Designing a nanobody against a pepper pentatricopeptide repeat protein

How do you cover an oily patch of protein surface while satisfying the charged groups around it? That is the problem posed by this site on a mitochondrial pentatricopeptide repeat-containing protein from Capsicum baccatum. Its helices display phenylalanines and valines right beside acidic and basic side chains.

The target sequence, possibly one domain of the full protein: MHRTVMNRLCKSGHTQKALSLLRLMEQENTKPDVYKYNIVIDALCKDANLHAAINLMNEMKQKGIPPDVVTYSSLIDGLCKLGQCEKVRTLFFEMVNLNIYPNVNTFNILIDGLCKEMKVQDAEEVMKHMV

The starting nanobody (VHH): QVQLAETGGGLVQPGGARTLSCAASESLSWFYPLGWYRQAPGKPRELVAEIDYLGNTKYGDSLKGRFTISRDNAANTVNLQMNNLAPEDTALYYCNAKSVLTRNGIQYWGQGTQVTVSS

Modelled complex:
């Protein structure tokens, strides 16, 4: 019962079962790592359940498991797809204030979201940072 | 190319006040916090104040609440209100815009404006 099973469950639309496996690990004194949290957070974002995804990120913080660039990128991608630009900006500044900086995947997410919002000049500016 | 232009420098009496202003030549993307740095002769450049697009601020430790930064996103300006100035505040003050997209992101610097507090 490790990340491969959780990833397969999320891809097949069984996000609640993957969350239940995460909870089972905690009950068995197996401390989930950031990677296992990220699998479930990403699945919640793809299911458009951003409230639950953000709550799970807050839970991992409270348990002393710091979010990483993958965590924030999944949330930013979900927010971008729902057109919640103000929340994207807020979450982005939270990420960078924690010294967690975008990677190539984060940049592609931002570029796609900015282009869909017709913010082409901002998307071009993100692209300048990829070179 | 974005250009930053500082105004408001000059000679000030001890205990006096001054407002520095910085104007950007065009609108900057939301991921560029705006700020002020200063450099006194023989000292490294240090953060004075920074303000992001959302209005969150940071201040340099040495300033002890005497300085206030504010931002007008519509006007592309940032202001630094400086109160109770002392000779140790004498420095060249630089406006800065630095992208938070990377740790060493793209930066724009103004030419600097000199503030001189008479001793």

All structures and binding effects here are computed, not measured. Numbering runs sequentially along each chain and follows no antibody scheme.

At the start, all three binding loops reach the target. In CDR1, W30 lies against target R89, F92 and F93, while S29, F31 and Y32 meet the helix bearing target D122, E125 and V126. In CDR2, D52, Y53 and L54 gather around target F93. CDR3 stretches from target F92 and V96 across to H129. Each candidate carries mutations in the parent, meaning the best nanobody so far.

1. Q: What does I106P do in CDR3? A: Computed binding goes down, and the parent stays. Isoleucine rests against target H129, and so does proline, so the contacts alone do not explain the loss. Proline's ring restricts the backbone, which may suit this loop poorly.

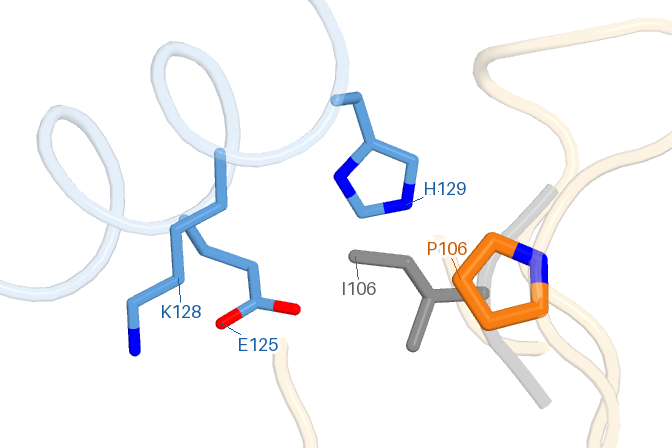
I106P beside target E125, K128 and H129, with the old side chain in gray, the new one in orange and target residues in blue. In every panel, a dashed line is a polar contact in that particular model; the discussion ignores those that don't recur across predictions.

2. Q: How does L54H fare in CDR2? A: It comes out far behind in the prediction and is dropped. The parent's leucine fits against target R89, T90 and F93, whereas the candidate cannot be placed reliably on the target. A polar, rigid ring may be a poor substitute for leucine here, though there are no new contacts to check.

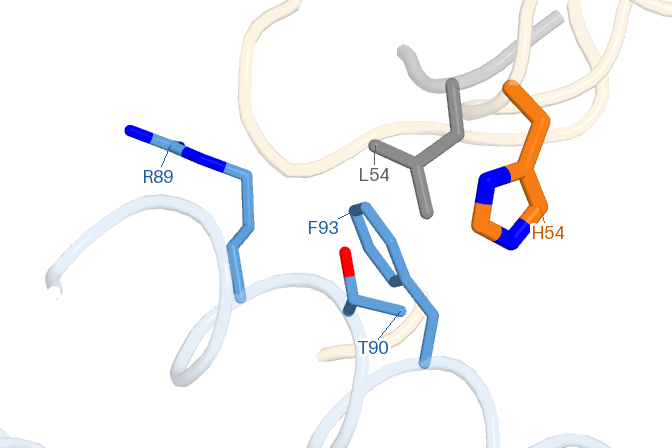
L54H with target R89, T90 and F93.

3. Q: What happens with S29F/Y32F in CDR1? A: Computed binding falls sharply, so neither mutation is kept. In the parent, S29 hydrogen-bonds to target D122 and Y32 to target E125. Both mutations remove a hydroxyl facing an acid, a plausible cause of the loss. The candidate has no dependable pose, and the two effects cannot be separated.

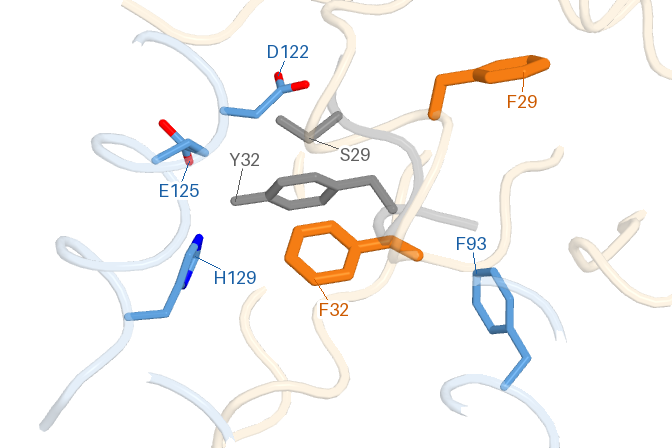
S29F/Y32F with target F93, D122, E125 and H129.

4. Q: What about P33R/L101F/R103L, spanning CDR1 and CDR3? A: The prediction puts it well behind the parent, which stands. Binder L101 normally nestles among target F92, F107, V126 and H129, while R103 leans on target Y101 and P33 grazes target F93. No convincing arrangement emerges for the candidate. Phenylalanine might crowd the leucine's space, or the new arginine might disturb CDR1, but neither is tested alone.

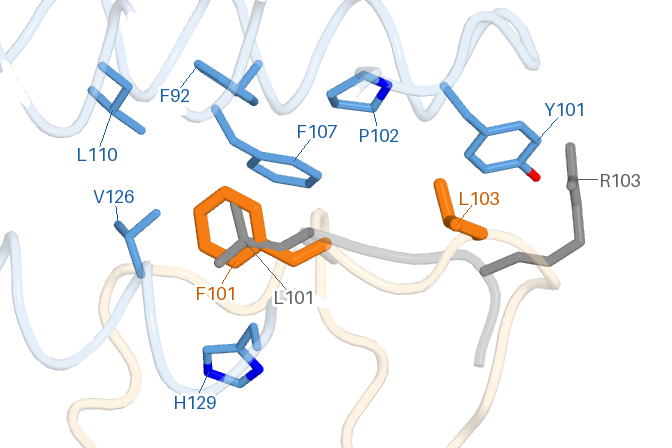
L101F/R103L with target F92, Y101, P102, F107, L110, V126 and H129.

5. Q: How does F31W in CDR1 compare? A: Computed binding goes up, and this becomes the parent. Phenylalanine touches target E125 and V126. Tryptophan keeps both and also reaches target L114 and D122. Its larger ring system probably covers more of the nonpolar surface between these helices, including the carbon portions of the acidic side chains.

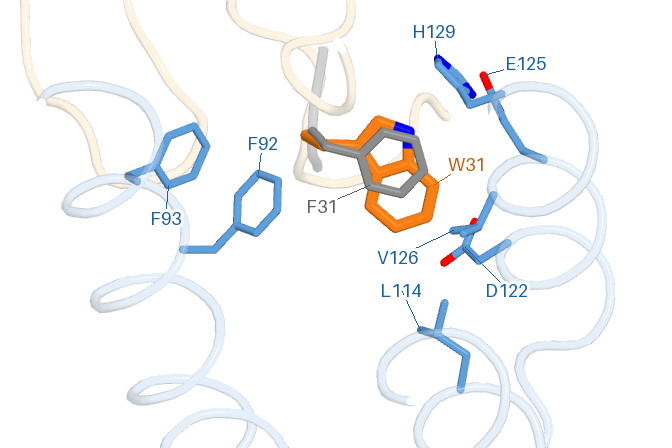
F31W with target F92, F93, L114, D122, E125, V126 and H129.

6. Q: Where does S29F/L101G/I106D land? A: It lands far behind in the prediction and is discarded. Binder F29 loses the serine's hydrogen bond to target D122. G101 only brushes target F107 and H129, and D106 gives up target H129 for a glancing contact with K128. The nanobody shifts, taking its W30 off target F92 and F93. Stripping hydrophobic side chains from CDR3 probably contributes, although the blame cannot be divided.

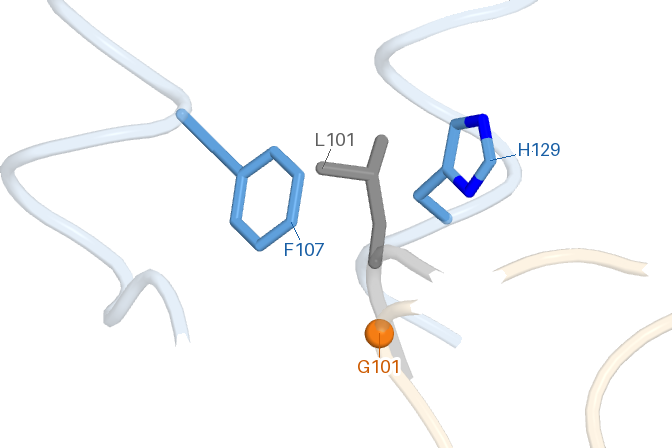
L101G with target F107 and H129, the old binder overlaid on the new pose.

7. Q: What is the effect of W31F/N56R? A: Computed binding drops steeply, so the parent keeps W31 and N56. The restored phenylalanine touches target F92, D122 and V126 but lacks tryptophan's contacts with target L114 and E125. In CDR2, R56 skims target F93 and E94, where asparagine had no lasting contact. Candidate 5 suggests that the reversal accounts for some of the loss, and arginine may add to it.

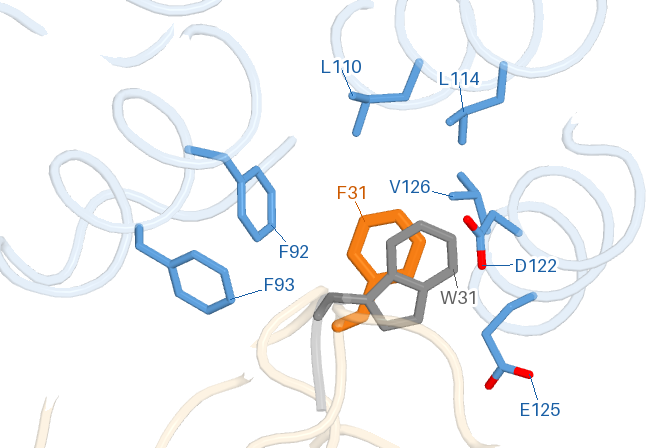
W31F with target F92, F93, L110, L114, D122, E125 and V126.

8. Q: What does L54N do in CDR2? A: It comes out behind in the prediction, and leucine stays. Asparagine forms a hydrogen bond to target T90 and still meets F93, but loses leucine's packing against target R89 and T90. Together with L54H, this suggests that the spot prefers a nonpolar side chain. A new hydrogen bond need not repay lost packing, since its partners must first shed water.

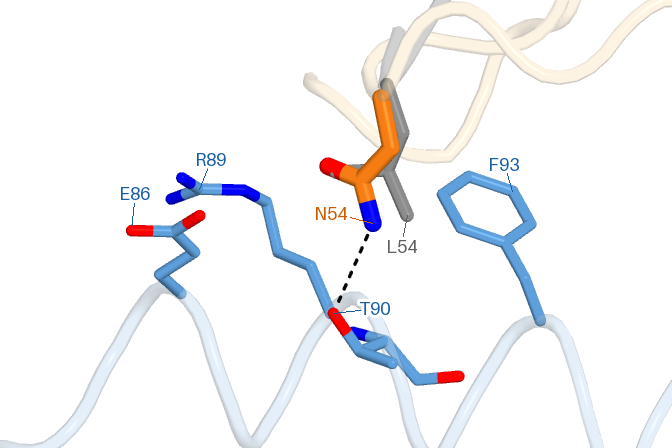
L54N with target E86, R89, T90 and F93.

9. Q: How does L28I/P33L/T57A fare across CDR1 and CDR2? A: It comes out ahead in the prediction, and all three mutations pass into the parent. Binder positions 28 and 57 have no persistent target contact before or after, and position 33 still only grazes target F93. Elsewhere, binder W31 gains contact with target F92. The loops may settle differently, but the mutated residues' own contacts do not explain the gain.

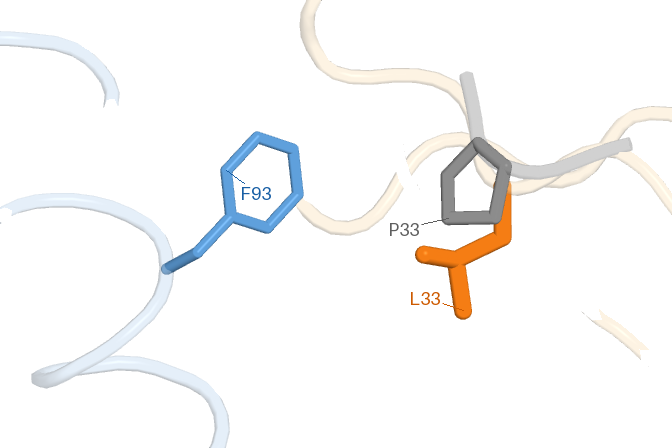
P33L with target F93.

10. Q: What follows from S99T/R103W in CDR3? A: Computed binding goes down a long way, leaving the parent in place. Binder S99 hydrogen-bonds to target H129, while threonine makes no stable contact. The parent's R103 hydrogen-bonds to target N99 and lies against target Y101, while tryptophan merely brushes that tyrosine. Binder Y32 and L101 also lose packing against target E125 and H129, respectively. Added bulk at either position may unsettle a closely fitted loop.

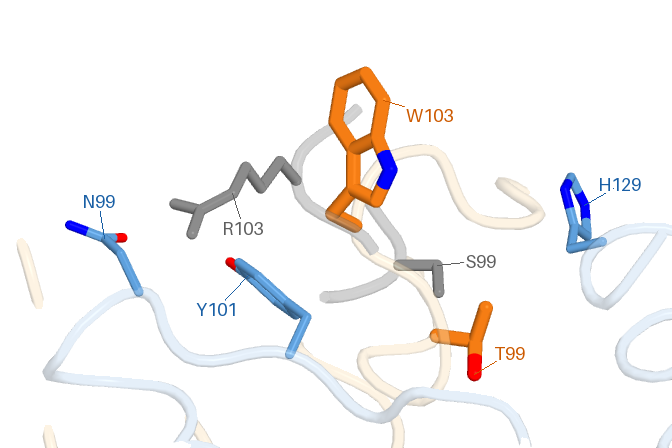
S99T/R103W with target N99, Y101 and H129.

11. Q: What does L101H do on its own? A: The candidate falls far behind in the prediction and is set aside. Histidine keeps target F107 and H129 and picks up target N103, but loses the leucine's contacts with F92 and V126. The hydrogen bonds from binder S29 to target E125 and from binder R103 to target N99 also vanish. This hydrophobic cluster appears to favor leucine's shape and oiliness, consistent with the candidates containing L101F and L101G.

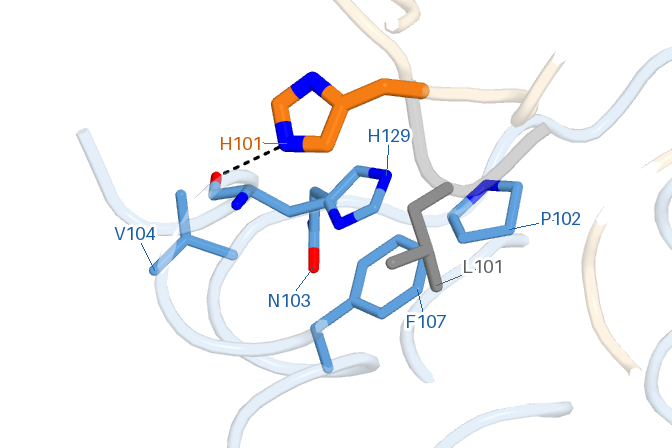
L101H with target P102, N103, V104, F107 and H129, the old binder overlaid on the new pose.

12. Q: What about N56S/I106F, in CDR2 and CDR3? A: Computed binding rises, and the pair is carried forward. Neither asparagine nor serine at binder position 56 holds a contact with the target. F106 retains isoleucine's contact with target H129 and extends to K128. An aromatic ring can lie against both a histidine and a lysine's carbon chain, a plausible source of the gain, but a contribution from N56S cannot be excluded.

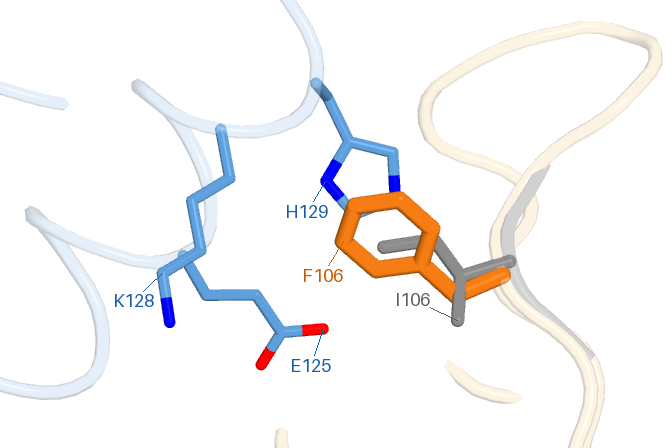
I106F with target E125, K128 and H129.

13. Q: How does L33E/Y53S/F106Y, with a mutation in each loop, compare? A: It trails the parent by a wide margin in the prediction and is not kept. Y53S removes a ring that rests on target R89 and F93, L33E puts a charge near that same phenylalanine, and F106Y adds a hydroxyl near target K128 and H129. Greater polarity around target F93 could be costly, but without a trustworthy pose the cause stays open.

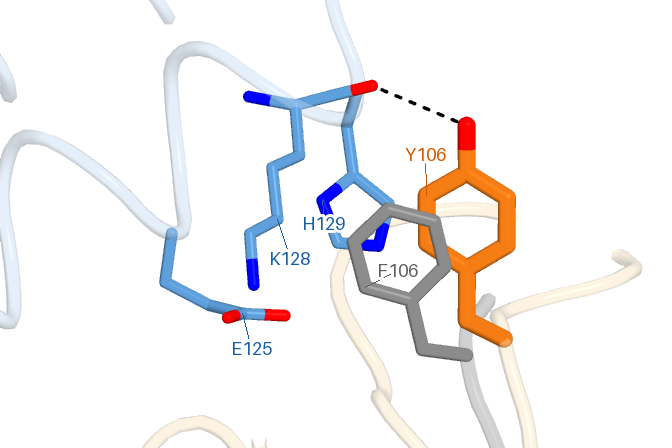
F106Y with target E125, K128 and H129.

14. Q: What happens with S29H/W30N in CDR1? A: Computed binding goes down, and the parent is unchanged. Binder H29 loses the serine's hydrogen bonds to target D122 and E125. Binder N30 bonds to target D122 and still touches R89, but gives up tryptophan's contacts with F92 and F93. The nanobody moves, and its L101 also leaves target F92. The replacement hydrogen bond apparently cannot offset the combined losses.

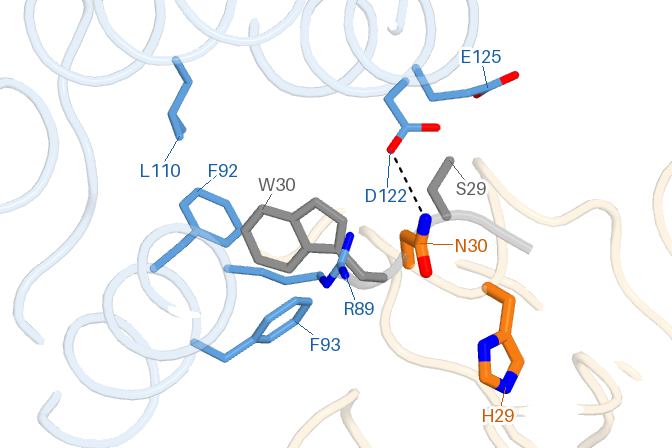
S29H/W30N with target R89, F92, F93, L110, D122 and E125.

15. Q: What does Y32H do in CDR1? A: Computed binding drops heavily, so tyrosine stays. Y32 both hydrogen-bonds to and lies against target E125, whereas histidine finds no lasting partner. Binder Y108 picks up a hydrogen bond to that glutamate, but binder W31 loses target F92. Histidine probably lacks the reach of tyrosine's hydroxyl, a reading that also fits the loss seen with S29F/Y32F.

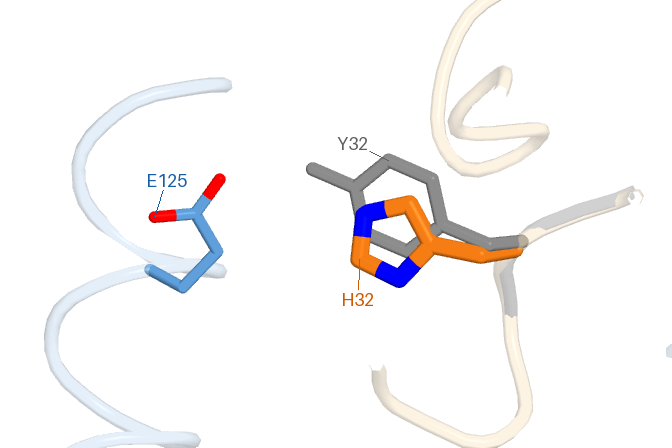
Y32H with target E125.

The best design overall is candidate 12, which carries L28I/F31W/P33L/N56S/T57A/I106F. It comes out far ahead of the start in the prediction, with a confidently modelled interface.

Its sequence: QVQLAETGGGLVQPGGARTLSCAASESISWWYLLGWYRQAPGKPRELVAEIDYLGSAKYGDSLKGRFTISRDNAANTVNLQMNNLAPEDTALYYCNAKSVLTRNGFQYWGQGTQVTVSS

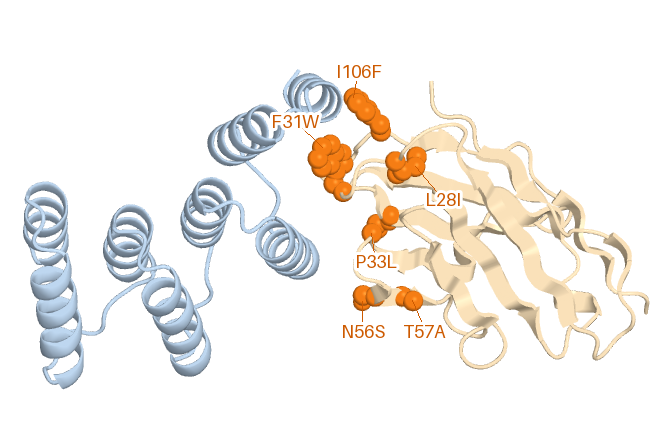
The final complex, with the target in pale blue, the binder in pale orange and side chains that differ from the start as orange spheres.

What does this target want from a binder? The predictions favor broad hydrophobic cover over target F92 and F93, supplied by binder W30, Y53, L54 and V100. Single mutations make the clearest case for leucine at binder positions 54 and 101, and for tryptophan at 31, where it spans target F92, L114 and V126. Phenylalanine at binder position 106, against target K128 and H129, also looks favorable, though it is tested only with N56S. Likewise, L28I/P33L/T57A is supported only as a set.

Around that core, the predictions favor keeping the polar partners: binder S29 and Y32 for target D122 and E125, binder S99 for target H129, and binder R103 for target N99. Of these, only Y32 is tested alone. They argue against polar replacements for the two leucines, proline at binder position 106, and combinations that shrink the interface aromatics or enlarge the hydrogen-bonding serines.